The target is a carrier domain-containing protein from an unclassified Limnohabitans, possibly just one domain of it. Its binding site is mostly helical, with exposed leucines set among acidic and polar side chains and a methionine on a nearby loop.

Target sequence: MELIKDNVRNQIASLLQEHMDIDPVLALQDTLFTELHKDFDSLSLLELQLLLEKEFEMEFDGLDRTAKMPTNVSEMADALIREHVLYLQRQAKKQIAKPDKSSESAAG

The starting design is a 73-residue minibinder: SSREEGIRNLERAIEEIRPKHPFLADKLEEKLEIIKEEGAPAAREYIEYLEWFAERNPSPILEEVLSALRLIQ

Backbone model:
């Protein structure tokens, strides 16, 4: 389940287009989120994060208090990839503690 | 009770969010149902995440959500 940055960027742009009516070409140019949509606010960013959790079947944990909030598609992709690695590590720990379904651990 | 007041306040905030952010509203409702079933510990983890987020992205509506979650906690 290796995430490739360009694929993640394309998916983010697709979600921005579908849910926020944002031009994916402008999004993929790493235009600031606040410049892509006049009403893009902190709730829009939180909503995008939750959409990504659903799309990639993962959860952001937010434990890294030093991480900067992403301001464009590439920064959001970097954050997603980092959180996905951490998510898989947390799931691996749960699998070791409850060794009953190895196939589900591999899937996510 | 403060738990019941927090739940009512969160439901009100969710309805304020829904017109512009329907997916976020749906996810907040999912969290609220988990909190109703599992109780205060489920709210604590989400409060910590939202506090981290709100420090960087202040919003009056997000403050209402946090205030409601703290009453539930």
């Amino acid at each position: 389940m290796e995430l490739i940055k360009d694929n993640v960027r394309n998916q983010i742009a697709s979600l921005l287009q579908e849910h926020m009516d944002i031009d994916p070409v402008l999004a993929l140019q790493d235009t600031l989120f606040t410049e892509l949509h006049k009403d893009f606010d902190s709730l829009s960013l939180l909503e995008l994060q939750l959409l990504l959790e659903k799309e990639f079947e993962m959860e952001f944990d937010g434990l890294d208090r030093t991480a900067k909030m992403p301001t464009n598609v590439s920064e959001m992709a970097d954050a997603l990839i980092r959180e996905h690695v951490l998510y898989l590590q947390r799931q691996a720990k749960k699998q070791i503690a409850k060794p009953d379904k190895s196939s589900e651990s591999a899937a996510g | 009770s403060s738990r019941e007041e927090g739940i009512r306040n969160l439901e009100r905030a969710i309805e304020e969010i829904r017109p512009k952010h329907p997916f976020l509203a749906d996810k907040l409702e999912e969290k609220l149902e988990i909190i109703k079933e599992e109780g205060a510990p489920a709210a604590r983890e989400y409060i910590e995440y939202l506090e981290w987020f709100a420090e960087r992205n202040p919003s009056p509506i997000l403050e209402e959500v946090l205030s409601a979650l703290r009453l539930i906690q």

Every structure and binding outcome here is a computer prediction, not a measurement. Each design is made from, and compared with, the best one so far, called the baseline. Mutations are always in the binder.

Would H21Y help or hurt the interaction? The binder's His21 sits in a loop against target Leu43, Ser44 and Glu47, hydrogen bonding to the glutamate. The mutation is predicted to help, and it enters the baseline. Tyr21 keeps all three neighbors and hydrogen bonds to target Asp41 instead, so its longer reach and hydroxyl probably suit this polar edge.

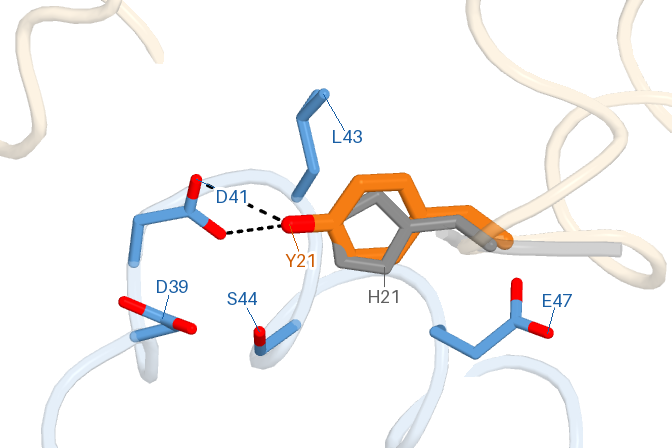
H21Y, with the old side chain in gray, the new one in orange, and target Asp39, Asp41, Leu43, Ser44 and Glu47 in blue. Throughout, dashed lines are the polar contacts of just the one model drawn; the text counts only contacts that most of the models share.

Does K27A favor or disfavor binding? Lys27, in the binder's second helix, rests on target Leu50. In the model the mutation strongly disfavors binding, so lysine stays. Alanine still touches that leucine, which leaves the drop unexplained by contacts. Losing a positive charge near an acidic surface may matter.

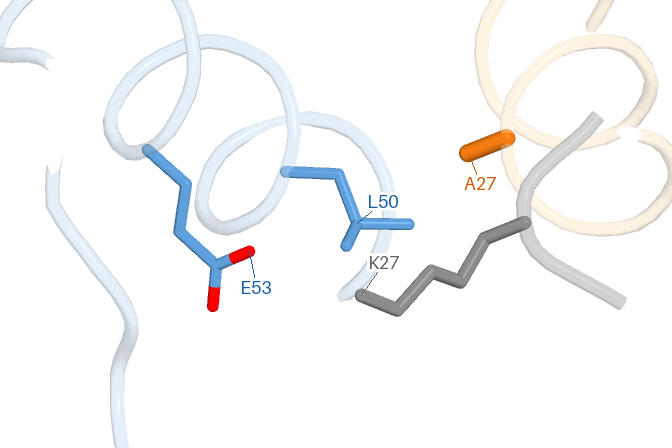
K27A beside target Leu50 and Glu53.

How would F53Y change the interaction? Phe53, in the binder's third helix, nestles among target Ser42, Leu45, Leu46 and Met69. Predicted binding hardly changes, and the baseline stands. Tyrosine hydrogen bonds to the target backbone at Ser42 and Leu46 but leaves Leu45, perhaps an even trade of hydrophobic contact for polar bonds.

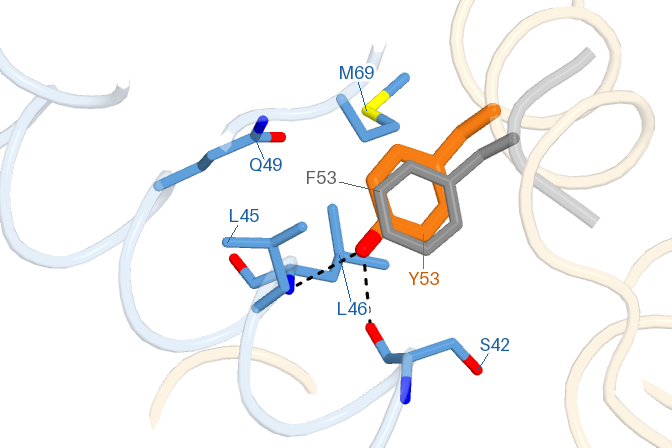
F53Y among target Ser42, Leu45, Leu46, Gln49 and Met69.

Is P22K/P58I worth synthesizing, judging by its predicted binding? The binder's Pro22, in helix two, touches target His19, while its loop residue Pro58 grazes target Ser42. No, the pair is expected to bind worse and is dropped. Lys22 swaps the histidine contact for a backbone hydrogen bond to target Glu47, Ile58 finds no lasting partner, and binder Tyr21 leaves target Ser44. Either proline may have been steadying the backbone.

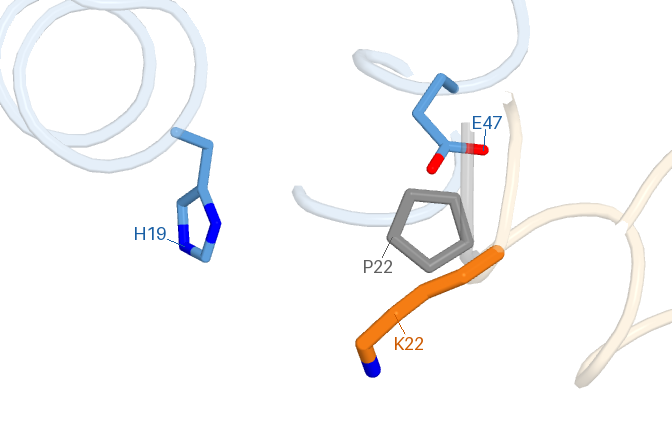
P22K near target His19 and Glu47.

Where does Y21N stand relative to the baseline? It removes the tyrosine that bonds to target Asp41 and covers Leu43, Ser44 and Glu47. It falls far behind in predicted binding. Asparagine only brushes Leu43 and Glu47, and binder Phe23 and Leu24 lose their backbone hydrogen bonds to that glutamate. A large ring seems to help seat this whole stretch.

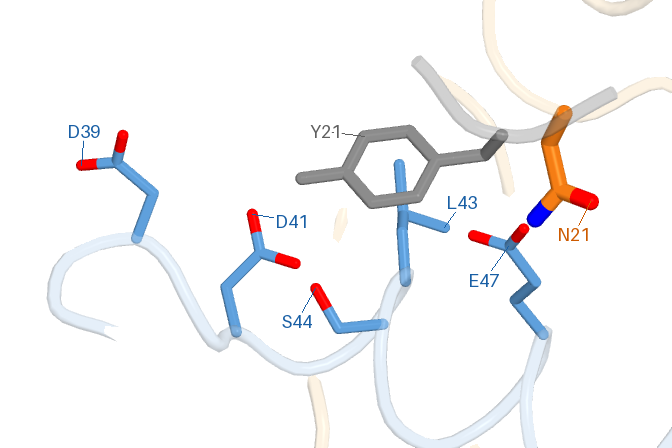
Y21N with target Asp41, Leu43, Ser44 and Glu47.

Would I61V be expected to mature affinity? Ile61, in the binder's fourth helix, leans on target Leu43. No, computed affinity stays flat, and isoleucine remains. Valine reaches the same leucine, suggesting that the extra carbon adds little.

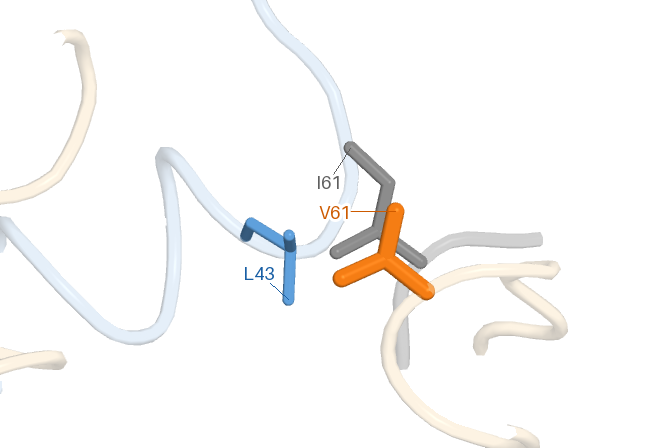
I61V next to target Leu43.

Would F23H/N57D help or hurt? Binder Phe23, in helix two, touches target His19, Glu47 and Leu51, and binder Asn57, in a loop, touches target Ser42. Neither, according to the prediction, so the pair is set aside. His23 keeps the backbone bond to Glu47 and adds a side-chain bond but loses His19, while Asp57 gains hydrogen bonds to Ser42. These bonds may only repay the cost of taking polar groups out of water.

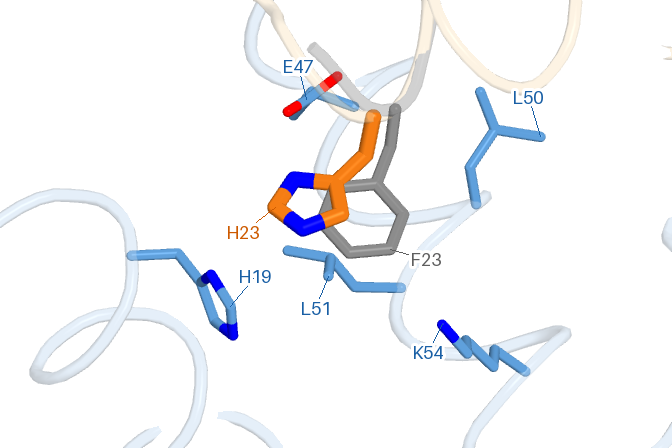
F23H with target His19, Glu47, Leu50, Leu51 and Lys54.

Is Y21F/Y46K favorable or unfavorable for binding? Binder Tyr21 hydrogen bonds to target Asp41, while binder Tyr46, in helix three, just skims target Leu50. The pair is modelled as highly unfavorable and is discarded. Phe21 keeps the ring contacts without the hydrogen bond, and Lys46 has no stable contact. The missing hydroxyl is a plausible cause, but the two mutations cannot be separated here.

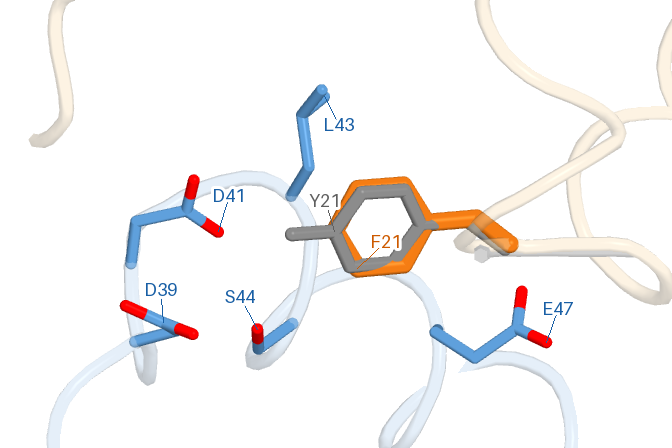
Y21F with target Asp41, Leu43, Ser44 and Glu47.

What would K27M do to the interaction? It replaces the lysine lying on target Leu50 with an uncharged chain of similar size. It is predicted to weaken binding greatly. Methionine touches both Leu50 and Lys54 of the target, although contacts shift at binder Tyr21 and Leu24. Together with the alanine result, this suggests that charge matters more than bulk here.

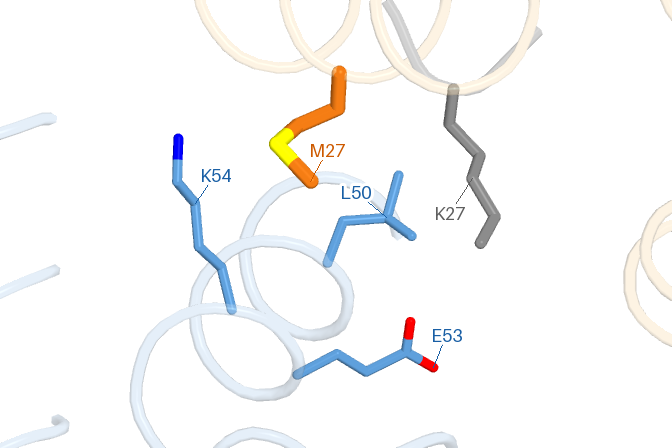
K27M beside target Leu50, Glu53 and Lys54.

If tighter predicted binding is the goal, is N57L/S59T worth making? In the loop after the binder's third helix, Asn57 contacts target Ser42, and Ser59 lightly touches target Ser42 and Leu43. Likely yes: predicted binding improves, and both mutations join the baseline. Leu57 reaches target Met69 and bonds through its backbone to Ser42, while Thr59 meets target Asp41 and hydrogen bonds to Ser42. Binder Tyr21 also switches its bond from target Asp41 to Ser44. The loop appears to fit more closely, though this design cannot divide the credit.

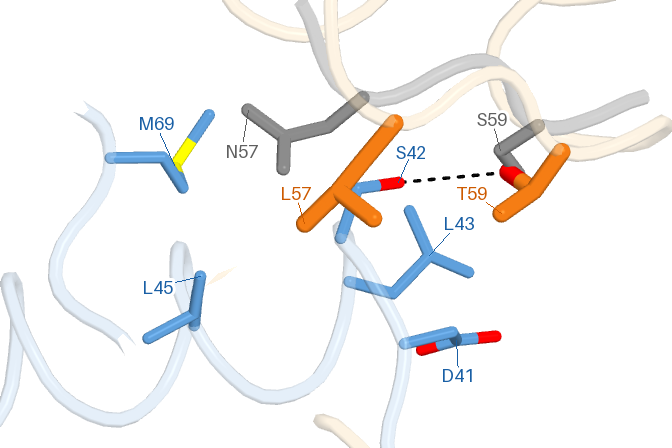
N57L/S59T with target Asp41, Ser42, Leu43, Leu45 and Met69.

Where does I17L land against the baseline? Ile17, in the binder's first helix, only just reaches target Leu43. It lands behind in the prediction and is not kept. Leucine's own contact is equally faint, but binder Leu24 loses target Leu43, and binder Leu50 loses target Leu46. The altered branching may disturb how neighboring side chains are presented.

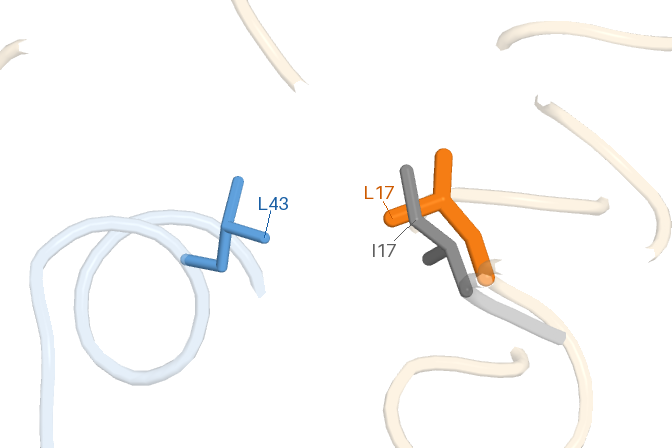
I17L near target Leu43.

Is I61R predicted to be an affinity-maturing mutation? It puts a long, charged side chain where isoleucine meets target Leu43. Yes, computed affinity rises, and this becomes the baseline. Arg61 still lies against the leucine, while binder Phe53 and Thr59 gain hydrogen bonds to target Ser42. Arginine's hydrocarbon stem probably preserves the packing, and its charge may suit the acidic surroundings, although no salt bridge appears.

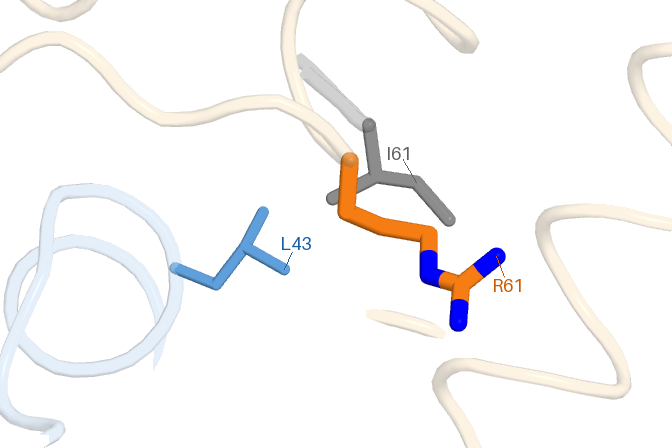
I61R next to target Leu43.

Does T59S help or hurt? Binder Thr59 touches target Asp41 and Leu43 and bonds to both the backbone and side chain of Ser42. Neither, really: modelled binding is about the same, and threonine stays. Serine hydrogen bonds to Asp41 instead, which may offset the lost contacts. This hints that Leu57 supplied more of the earlier paired gain.

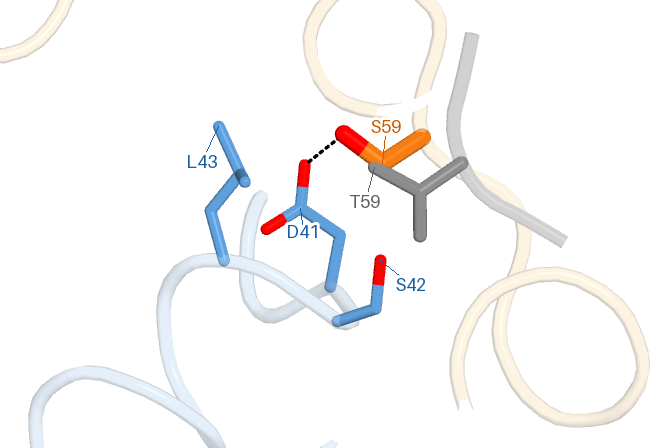
T59S with target Asp41, Ser42 and Leu43.

Does F23Q favor or disfavor binding? The binder's Phe23 now lies across target Glu47, Leu51 and Lys54, with its backbone bonded to the glutamate. The mutation is predicted to do neither, and the baseline holds. Glutamine keeps that bond and touches target Glu47, Leu50 and Leu51, so the backbone may matter more than the ring.

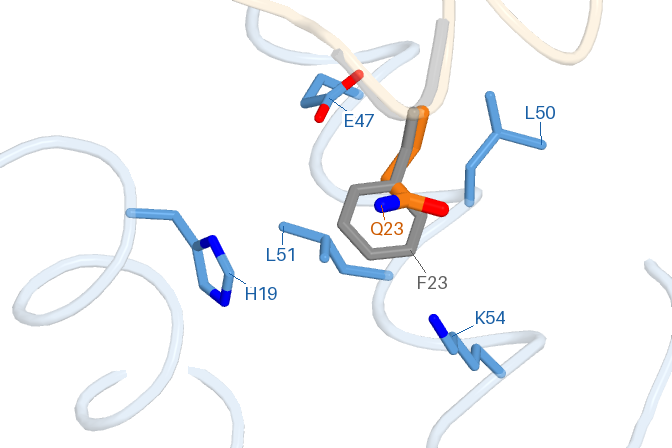
F23Q with target His19, Glu47, Leu50, Leu51 and Lys54.

How would L62I alter the interaction? Leu62, in the binder's fourth helix, sits against target Leu43. The mutation is expected to weaken it, so leucine stays. Isoleucine keeps that contact, but binder Thr59 loses its own, and both Phe53 and Thr59 give up a hydrogen bond to target Ser42. Branching closer to the backbone may nudge the adjoining loop out of place.

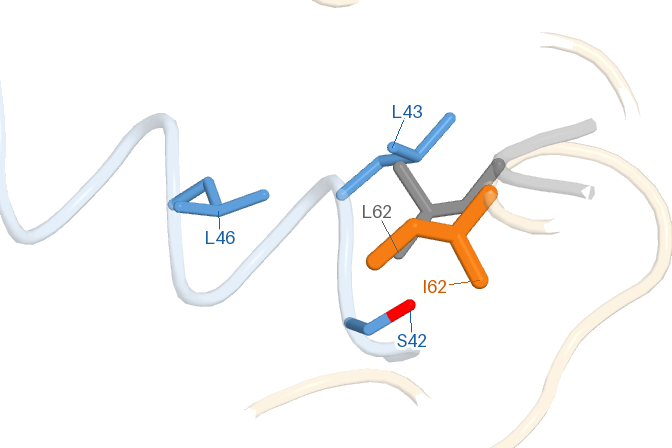
L62I near target Ser42, Leu43 and Leu46.

Would F23R/K27A be worth synthesizing on the strength of its computed affinity? It replaces both the ring over target Glu47, Leu51 and Lys54 and the lysine on target Leu50. Probably not, as predicted binding looks unchanged, and the baseline stands. Arg23 keeps the backbone bond and touches target Glu47, Leu50 and Leu51, while Ala27 still meets Leu50. Since K27A alone was so costly, arginine may be replacing the lost charge, though the baseline has also changed since then.

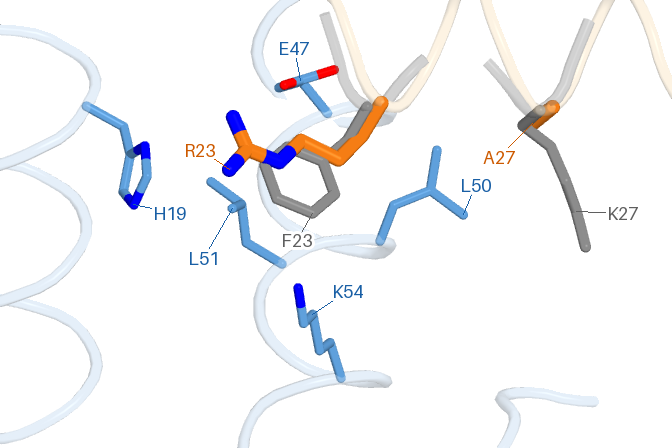
F23R/K27A with target His19, Glu47, Leu50, Leu51 and Lys54.

How does L57P compare with the baseline? Binder Leu57 contacts target Asp41 and Met69, and its backbone bonds to target Ser42. The design is predicted to trail far behind. Proline makes no lasting contact, and binder Trp52, Arg56 and Thr59 each lose an interaction. Its ring restricts the backbone and removes the amide hydrogen, which probably reshapes the loop.

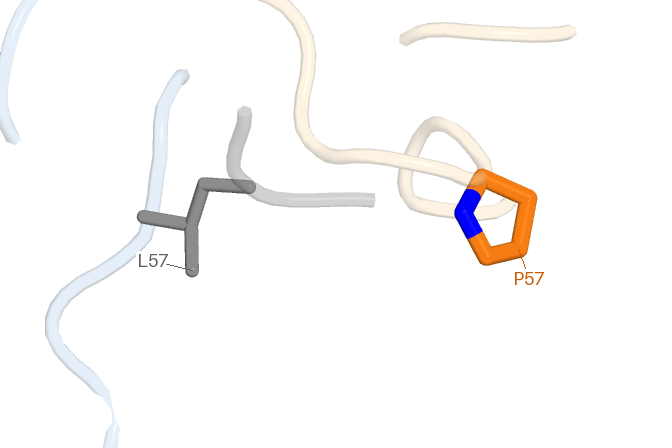
L57P, with the old binder laid onto the new pose and no target residue close enough to draw.

The best design overall is H21Y/N57L/S59T/I61R, which has a confidently modelled interface and is predicted to bind far better than the start.

Final sequence: SSREEGIRNLERAIEEIRPKYPFLADKLEEKLEIIKEEGAPAAREYIEYLEWFAERLPTPRLEEVLSALRLIQ

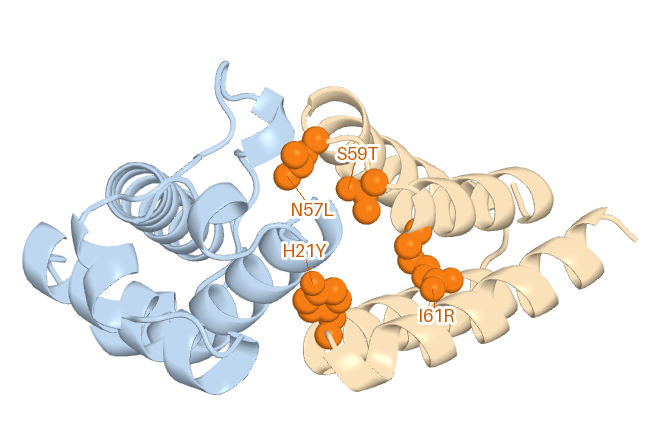
The final complex, with the target in pale blue, the binder in pale orange and the side chains that differ from the start as orange spheres.

The predictions favor a binder that covers the target's hydrophobic patch and hydrogen bonds along its edges. Binder Leu24, Leu50, Trp52, Phe53 and Leu62 together cover target Leu43, Leu46 and Met69. Around them, the binder does best with tyrosine at 21, a backbone at 23 and 24 that can bond to target Glu47, and apparently a positive charge at or near 27. Beside target Ser42, the favored binder loop has leucine at 57 and threonine or serine at 59, followed by arginine at 61.

Binder position 23 tolerates varied side chains, and extra hydrogen bonds alone bring no reliable gain. The predictions argue against a small side chain at 21, proline at 57, and removing Lys27 without a nearby replacement charge. Even swapping leucine and isoleucine is best avoided at 17 and 62, where side-chain shape seems to keep neighboring contacts in place.